A binder for this bacterial VOC family protein must cover a chemically mixed surface, where a β-strand offering backbone hydrogen bonds and hydrophobic side chains lies among acidic and basic residues. The problem is to complement these groups without burying a polar atom that has no partner. Every structure and outcome described here is a computational prediction, and none has been measured.

The target sequence is: MFDNRKRYLKRGDTMLKSTVPYLFFNGQCKDALAFYSKVLNGEIKDTMTYGEANESVADDPNRIIHAQLEVDGNLFMLSDIPKDDDTMLQDRNVYICFRI

The starting antibody Fv is: VH: QVQLVQSGAEVKKPGSSVKVSCKASGGTLSDYSVGWVRQAPGQGLEWVGSVIQTLRLRNYARKFQGRVTITADKSSNIAYMELTSLRFEDTAVYYCARLGIFATGGIIIIDDYGMDVWGQGTTVTVSS VL: QSALTQPPSASGSPGQSVTISCTGTYNDVFKYGGASWYQQHAGKVPKLMIFEDSDRASGVPDRFSGSKSGNTASLTVSGLQAEDEADYYCSSSLYGFRNLVFGGGTKLTVL

Predicted starting complex, target first:
Amino acid sequence: MFDNRKRYLKRGDTMLKSTVPYLFFNGQCKDALAFYSKVLNGEIKDTMTYGEANESVADDPNRIIHAQLEVDGNLFMLSDIPKDDDTMLQDRNVYICFRI
Amino acid sequence: QVQLVQSGAEVKKPGSSVKVSCKASGGTLSDYSVGWVRQAPGQGLEWVGSVIQTLRLRNYARKFQGRVTITADKSSNIAYMELTSLRFEDTAVYYCARLGIFATGGIIIIDDYGMDVWGQGTTVTVSS
Amino acid sequence: QSALTQPPSASGSPGQSVTISCTGTYNDVFKYGGASWYQQHAGKVPKLMIFEDSDRASGVPDRFSGSKSGNTASLTVSGLQAEDEADYYCSSSLYGFRNLVFGGGTKLTVL
Repeated sequence: MFDNRKRYLKRGDTMLKSTVPYLFFNGQCKDALAFYSKVLNGEIKDTMTYGEANESVADDPNRIIHAQLEVDGNLFMLSDIPKDDDTMLQDRNVYICFRI
Repeated sequence: QVQLVQSGAEVKKPGSSVKVSCKASGGTLSDYSVGWVRQAPGQGLEWVGSVIQTLRLRNYARKFQGRVTITADKSSNIAYMELTSLRFEDTAVYYCARLGIFATGGIIIIDDYGMDVWGQGTTVTVSS
Repeated sequence: QSALTQPPSASGSPGQSVTISCTGTYNDVFKYGGASWYQQHAGKVPKLMIFEDSDRASGVPDRFSGSKSGNTASLTVSGLQAEDEADYYCSSSLYGFRNLVFGGGTKLTVL
């Protein structure tokens, strides 16, 4: 029986599709997005709040569930964690996404 | 290879709770995310939620908010779904399934969003 | 209502082709997760058939094919066989790979 986790055998010519930094905030994503857009001359894309997504796990429906920033063709993803819990970000608040 | 084995069938009264377990073998939960899907009799598949443990992100479907808790215990290699305040409408088969999304060491790998390995299902019957 | 809409039923004769559609209720529903397709025989667990719009899962015959055009994903079953009679569900992930959603399912009948 085959393990689907061995996807390199099934992908043929498929290569790494993208790499994107993903930044996590504790409620400051909207302000960070505005700040980074201003100082980097970036374009804000695909912004959605937890309220707009109809996801009620967030303490504040205005927290950002997903946003993208494009700077000179470079893409960044940004999000707020849904609840006010700084311990979730103590060790790491930046991830690198590899889509394969 | 990888298998997900779930706990046995449960018969519960309305207002009580159920906790379904999902044990992974042939791999570890540190290498996978686990999602939960249910199916009421004669109905379609319905997403319940998941946790991406490394990111500590809990993704519960809206209809289960406040009643569901999904956890994973890396040391025992078991994932859990607990549903409280049970209603007759919660009668369903509950499945766990492996997601192709990993988060480790500051990296998120998105292989795919398909659920390629499923547990055998746990029948939960809510009756008086 | 689900973010993914499927016809409740489809049918075909042995040897023919049948296409099952899956349409997002809003634009870009497949943007982050692509389309996945599951087959479920009565009383059995679901089985992943297609992921990433068109990639076949291990062991799935090539008569099962997937495609996506705009906001609609399609599963095509060619060379239809009696054992293809099952329920078929499309699925995707929403909001940057956070939550999954299923279509309502399509019962495929082999005549």

Numbering runs sequentially along each chain. Antibody residues carry the label VH or VL, and unlabelled residues belong to the target. Initially, CDR-H3 pairs through its backbone with Ile96, Phe98 and Ile100, while the VL loops reach Tyr22, Asp46, His66 and Arg99. Each new design is built from and compared with the working design, the best one so far.

## Design 1: VL Y95M

In CDR-L3, VL Tyr95 lies against Met48, Ala53 and Ile65 and hydrogen-bonds to the Ala53 backbone. Methionine leaves the design level with the start in silico. The antibody repositions, and the new side chain meets His66, which may offset the lost contacts.

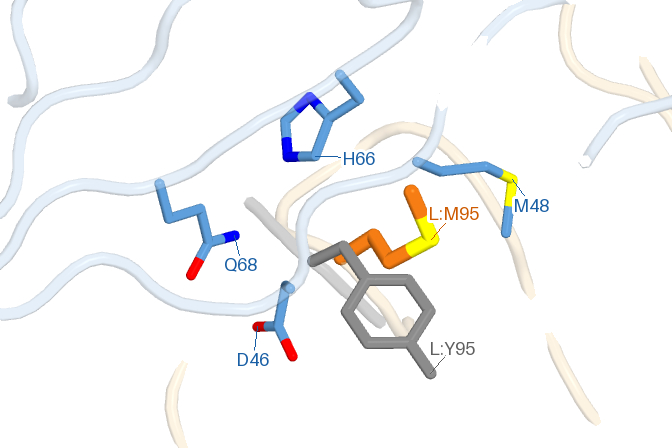
VL Y95M near Asp46, Met48, His66 and Gln68, with the old binder overlaid on the new pose (old side chain gray, new orange, target residues blue). The close-ups each come from a single predicted structure, whose polar contacts are dashed; only those that persist from model to model count as bonds in the text.

## Design 2: VH G106W

VH Gly106 in CDR-H3 shares a backbone hydrogen bond with Ile96. Introducing tryptophan makes no appreciable difference in silico. The bond survives a change in orientation and the indole rests against Arg92, so there appears to be room for bulk but little reward for it.

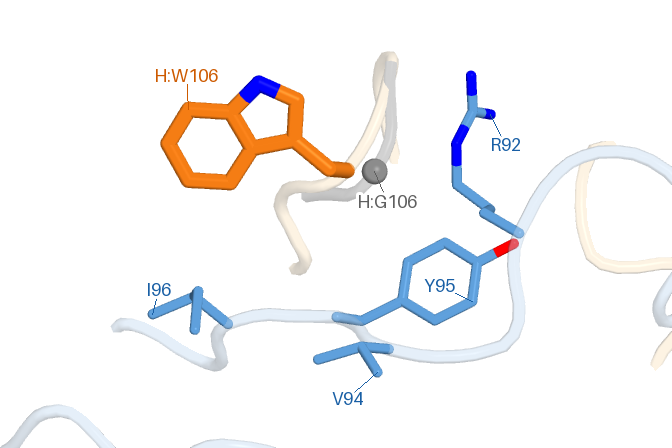
VH G106W with Arg92, Val94, Tyr95 and Ile96.

## Design 3: VH D111Y

VH Asp111 of CDR-H3 forms a salt bridge with Arg7 and touches Ile100. The tyrosine variant performs comparably in silico. In an altered pose it exchanges both contacts for one with Tyr8, suggesting that this salt bridge is dispensable.

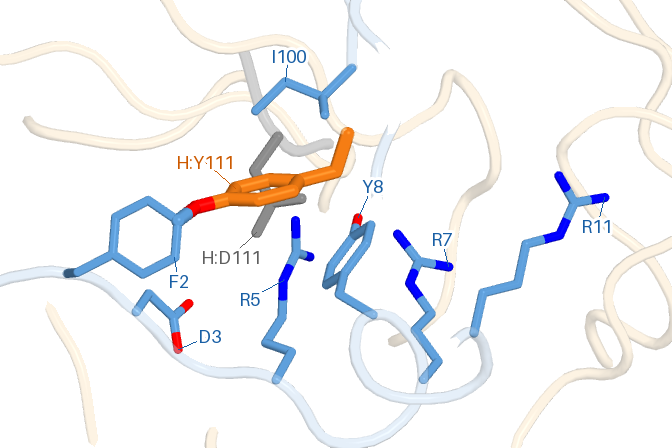
VH D111Y with target residues including Arg5, Arg7, Tyr8 and Ile100.

## Design 4: VH I107V

The neighbouring CDR-H3 residue VH Ile107 sits against Phe98. Shortening it to valine is neutral in silico. Although the antibody moves, valine still reaches Phe98 and, being β-branched like isoleucine, probably suits the extended backbone equally well.

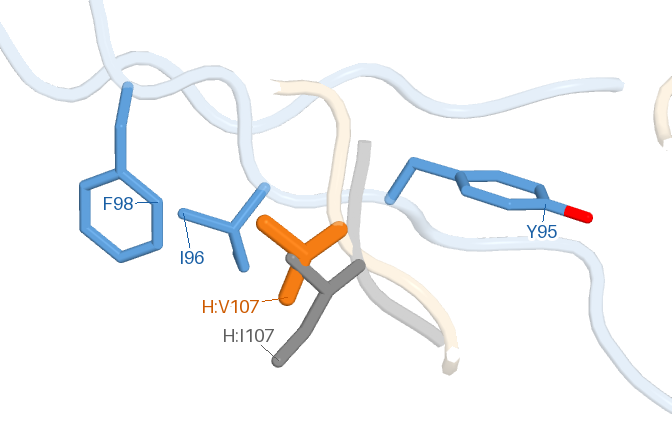
VH I107V with Tyr95, Ile96 and Phe98.

## Design 5: VH R56W

VH Arg56 in CDR-H2 only grazes Thr87 and Met88. With tryptophan, the design again matches the start in silico. The complex rearranges and the ring meets Phe24, Ile81, Pro82 and Met88. These contacts do not explain why so suitable a hydrophobic patch yields no gain.

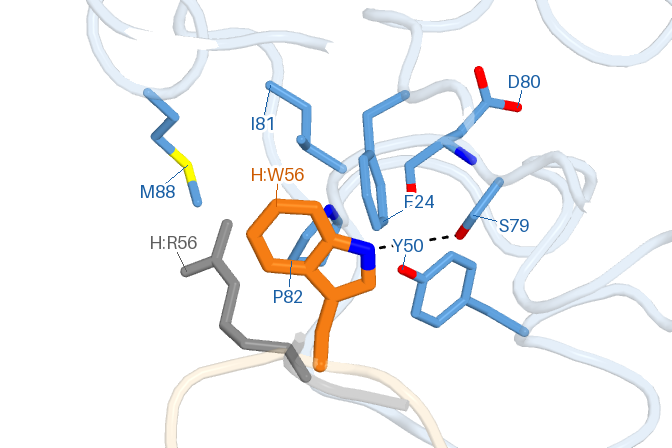
VH R56W near Phe24, Ile81, Pro82 and Met88, with the old binder overlaid on the new pose.

## Design 6: VH L57D/VL E52D

VH Leu57 in CDR-H2 brushes Phe24 and Met88, and VL Glu52 in CDR-L2 forms a salt bridge with Arg99. Changing both to aspartate has no clear effect in silico. VH Asp57 keeps only a marginal contact with Met88, while VL Asp52 pairs with Lys17 as well as Arg99. Either acid seems to suit this basic patch, although opposing effects of the mutations could cancel.

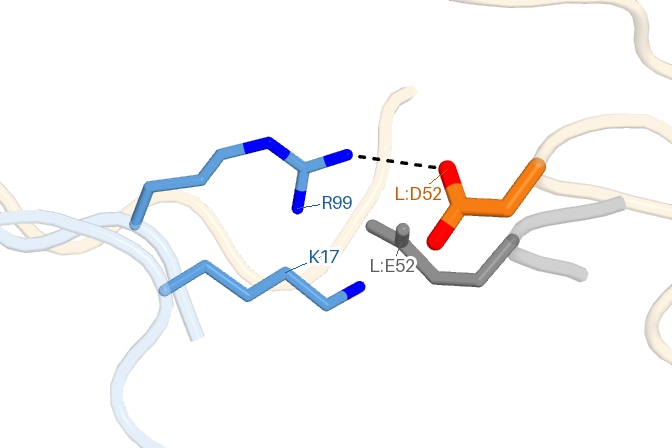
VL E52D with Lys17 and Arg99.

## Design 7: VH G100Y/VL Y95I

VH Gly100 in CDR-H3 has no persistent partner, whereas VL Tyr95 contacts Met48, Ala53 and Ile65. The double mutant ties with the start in silico. In a different pose, VH Tyr100 hydrogen-bonds to Asp3 and lies along Arg5, which gains salt bridges to VH Asp112 and VH Asp116, while VL Ile95 moves to Gln68 and Leu75. Closer engagement of the target's N-terminus brings no net benefit here, and the start remains the working design.

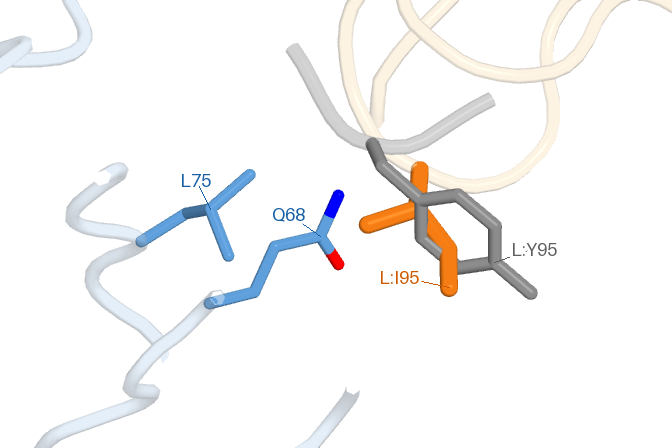
VL Y95I with Gln68 and Leu75, with the old binder overlaid on the new pose.

## Design 8: VL G34Y

VL Gly34 in CDR-L1 makes no lasting contact with the target. The tyrosine variant outperforms the start in silico and becomes the working design. Its ring lies against Arg99, and as the antibody resettles, that arginine also gains contact with VH Ile110 and a salt bridge to VH Asp112. An aromatic face complements both the aliphatic stem and the cationic head of arginine, which plausibly outweighs VL Lys31 losing Asp46 and approaching the like charge of Lys45.

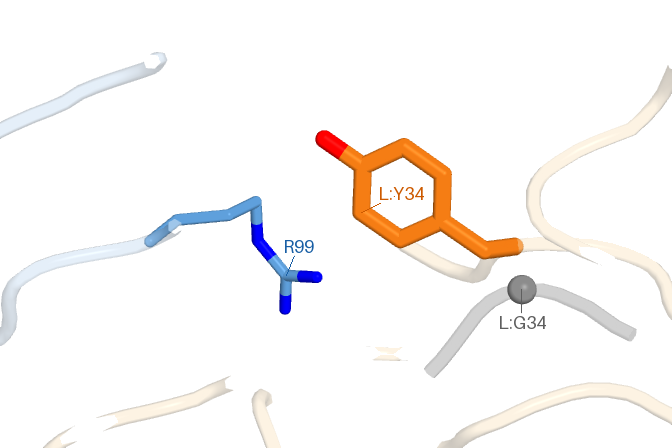
VL G34Y with Arg99.

## Design 9: VH G106N/VL N99F

VH Gly106 bonds to the Ile96 backbone, and VL Asn99 in CDR-L3 has no regular partner. Together these mutations outperform the working design in silico, and both are carried forward. VH Asn106 preserves the backbone bond, and VL Phe99 adds a hydrophobic contact with Ile65. Elsewhere, VL Asp55 pairs with Lys17 and the VL Gly96 backbone bonds to His66, while VH Asp112 releases Arg99. Better seating of CDR-L3 is a reasonable explanation, but neither mutation is tested alone.

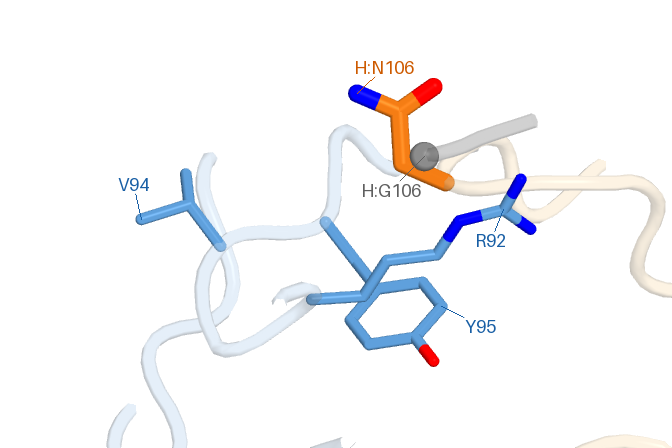
VH G106N with Arg92, Val94 and Tyr95.

## Design 10: VL F97I

VL Phe97 in CDR-L3 rests against Tyr22. With isoleucine in its place, the design underperforms in silico. The branched side chain still reaches Tyr22, but the adjacent VL Arg98 loses its hydrogen bond to that residue. The flat ring may hold the loop in an arrangement that hydrophobicity alone cannot maintain, and phenylalanine stays.

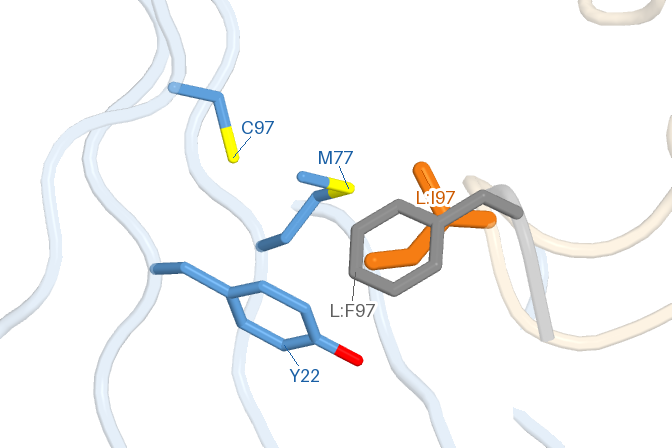
VL F97I with Tyr22, Met77 and Cys97.

## Design 11: VL Y95R

In the working design, VL Tyr95 now lies against Asp46, Met48 and His66. Arginine proves equivalent in silico and is not adopted. It keeps the Met48 and His66 contacts and forms a salt bridge with Asp46, while VL Arg98 loses touch with His66. Its long chain probably substitutes for the ring, with the ion pair adding little overall.

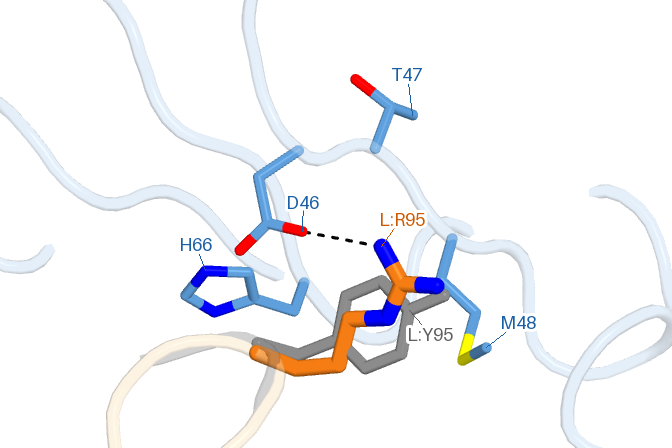
VL Y95R with Asp46, Thr47, Met48 and His66.

## Design 12: VH D112N/VL Y34F

VH Asp112 in CDR-H3 currently lacks a stable partner, while VL Tyr34 both lies against Arg99 and hydrogen-bonds to it. This pair of mutations outperforms the working design in silico and replaces it. VL Phe34 keeps the ring contact without the hydrogen bond, and VH Asn112 remains unengaged. No new contact accounts for the gain, though removing an unpaired charge near the interface could help.

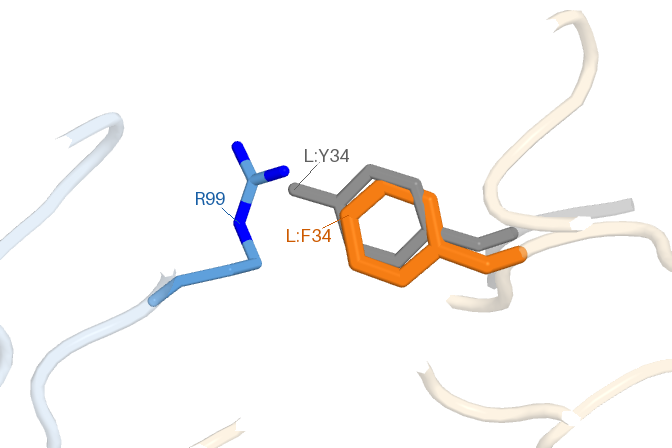
VL Y34F with Arg99.

## Design 13: VH Y113R/VL F34Y

VH Tyr113 in CDR-H3 skims Arg99, which also contacts the ring of VL Phe34. Mutating both gives a design that underperforms in silico and is set aside. VH Arg113 brings a positive charge close to Arg99, VL Tyr34 has no sustained contact, and the links from VL Glu52 to Lys17 and from VL Tyr95 to Thr47 disappear. Repulsion may disturb the basic patch, but this design cannot separate the mutations.

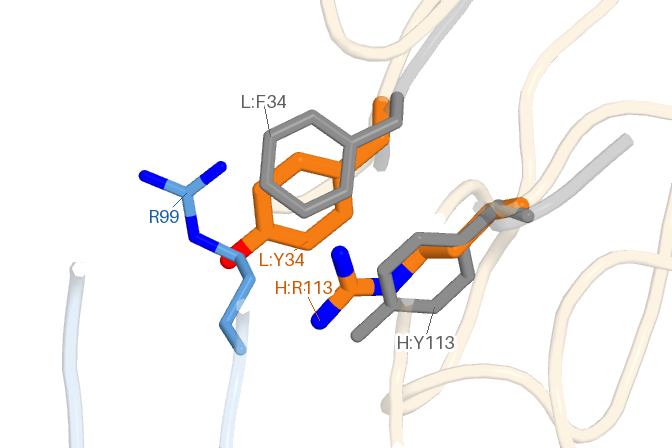
VH Y113R and VL F34Y with Arg99.

## Design 14: VH Y113R

Here VH Tyr113, with its slight contact to Arg99, is the only residue changed. The result is on a par with the working design in silico, and tyrosine is retained. The arginines again approach each other, while VL Phe34 loses Arg99 and VL Glu52 loses Lys17. These disturbances are apparently tolerable, so this mutation alone does not account for the previous decline.

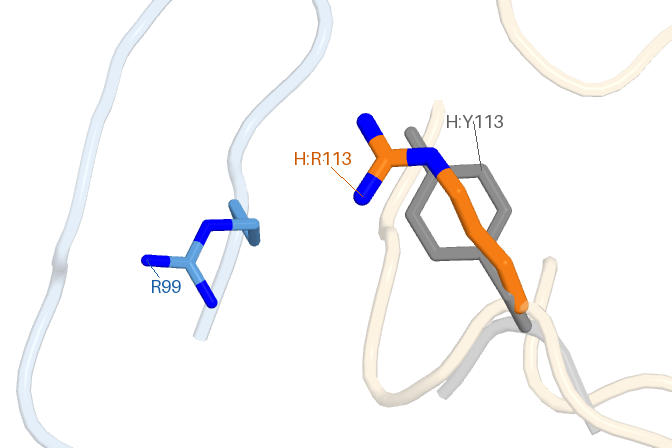
VH Y113R with Arg99.

## Design 15: VH N106K/VL Y95N

VH Asn106 touches Arg92 and Tyr95 and bonds to the Ile96 backbone, while VL Tyr95 covers Asp46, Thr47, Met48 and His66. In silico, the combination underperforms and is discarded. VH Lys106 keeps the backbone bond but turns to Asp91, and VH Arg56 comes close to the like-charged Arg92. VL Asn95 hydrogen-bonds to Asp46 and still meets Met48 and His66, but no longer Thr47. Crowded positive charge or reduced coverage by the smaller amide could be responsible.

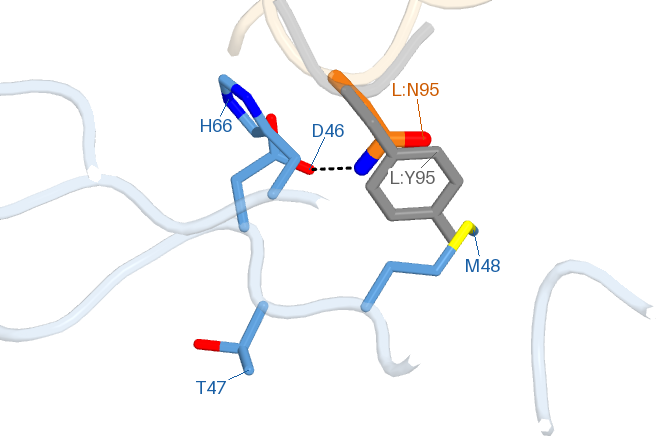
VL Y95N with Asp46, Thr47, Met48 and His66.

## Design 16: VH L57I/VH I101H

VH Leu57 now sits firmly against Phe24 and Met88, whereas VH Ile101 in CDR-H3 has no consistent target contact. This variant underperforms in silico, leaving the working design unchanged. VH Ile57 reaches Phe24 but not Met88, and VH His101 finds no partner. Among other changes, VH Arg62 loses its bond to the Glu52 backbone, and VH Tyr113 replaces VH Ile110 against Arg99. Either poorer fit of the isomer or an altered CDR-H3 shape might explain the decline.

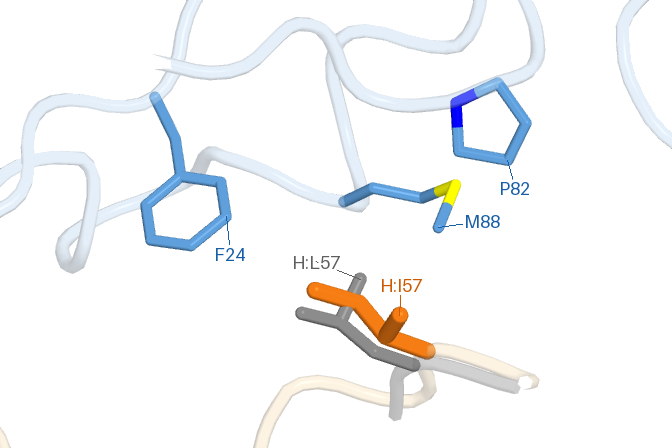
VH L57I with Phe24, Pro82 and Met88.

## Design 17: VH F102S/VH Y113R

Within CDR-H3, VH Phe102 has no steady partner on the target and VH Tyr113 only brushes Arg99. The double mutant underperforms in silico and is not kept. Neither new residue engages the target, and VL Tyr95 loses Thr47, which hardly explains the outcome. Since VH Y113R alone is neutral, suspicion falls on VH F102S or the combination, perhaps through lost support within the loop.

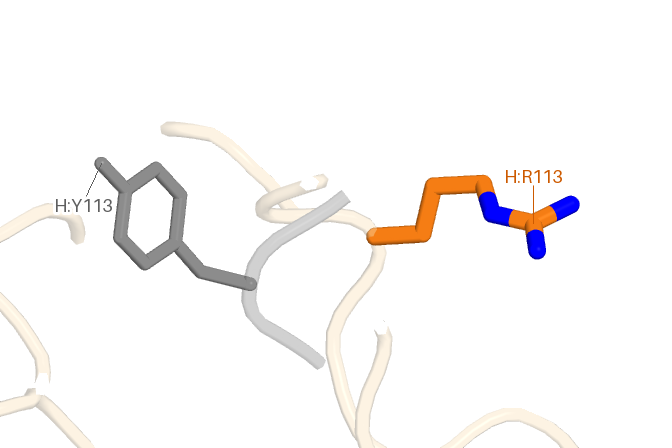
VH Y113R, with the old binder overlaid on the new pose and no target residue close enough to be drawn.

## Design 18: VL F34Y

VL Phe34, which lies against Arg99, reverts to tyrosine on its own. In silico the two designs are comparable, so phenylalanine remains. Tyrosine keeps the ring contact and restores the hydrogen bond, suggesting that the ring matters and the hydroxyl is optional. This points to VH D112N as the likelier source of the gain in design 12, and implies that the decline in design 13 requires both of its mutations.

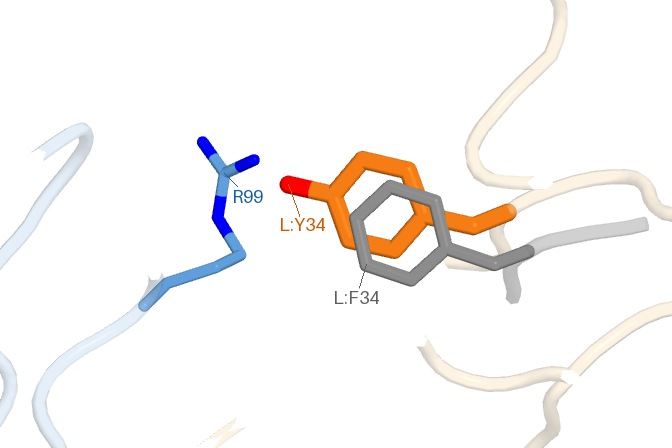
VL F34Y with Arg99.

## The final design

Design 12 is the best overall, carrying VH G106N/D112N and VL G34F/N99F. It outperforms the start in silico by a wide margin, although its predicted interface is only moderately certain.

Its sequence is: VH: QVQLVQSGAEVKKPGSSVKVSCKASGGTLSDYSVGWVRQAPGQGLEWVGSVIQTLRLRNYARKFQGRVTITADKSSNIAYMELTSLRFEDTAVYYCARLGIFATGNIIIIDNYGMDVWGQGTTVTVSS VL: QSALTQPPSASGSPGQSVTISCTGTYNDVFKYGFASWYQQHAGKVPKLMIFEDSDRASGVPDRFSGSKSGNTASLTVSGLQAEDEADYYCSSSLYGFRFLVFGGGTKLTVL

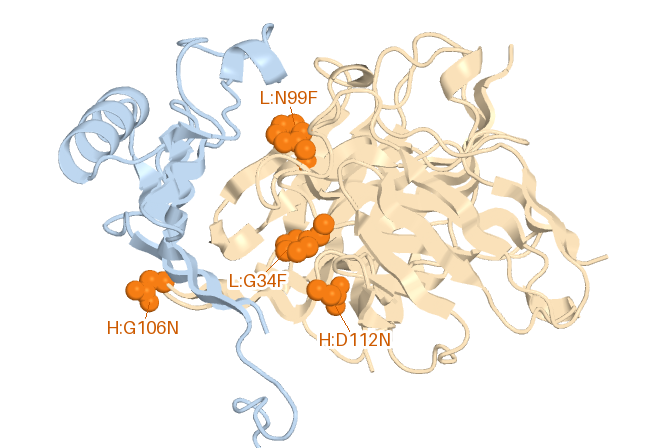
The final complex, with the target in pale blue, the binder in pale orange and the side chains that differ from the start as orange spheres.

The predictions favor a binder that pairs its backbone with Ile96, Phe98 and Ile100, here through VH Asn106, VH Ile108 and VH Ile110. Hydrophobic, β-branched side chains at VH 107 to 110 cover Tyr95, Cys97, Phe98, Arg99 and Ile100. This pairing is present from the start and is never deliberately isolated by a variant, so its importance is inferred from its persistence. The clearest single gain comes from an aromatic ring at VL 34 against Arg99, with acids at VL 52 and VL 55 complementing Arg99 and Lys17 in the final model.

In CDR-L3, the models favor phenylalanine at VL 97 against Tyr22, beside the hydrogen-bonding VL Arg98, and probably a hydrophobic ring at VL 99 against Ala53 and Ile65. VL 95 accepts tyrosine, methionine or arginine near His66. Leucine at VH 57 covers Phe24 and Met88, and a neutral amide appears preferable to an unpaired acid at VH 112.

The clearest change to avoid is replacing the VL 97 ring with isoleucine. Evidence from double mutants also advises caution in adding positive charge near Arg92 or Arg99, shrinking VL 95 to asparagine, or making VH 101 and VH 102 polar merely because they miss the target. Extra contacts with the target's N-terminus bring no predicted benefit in the designs examined.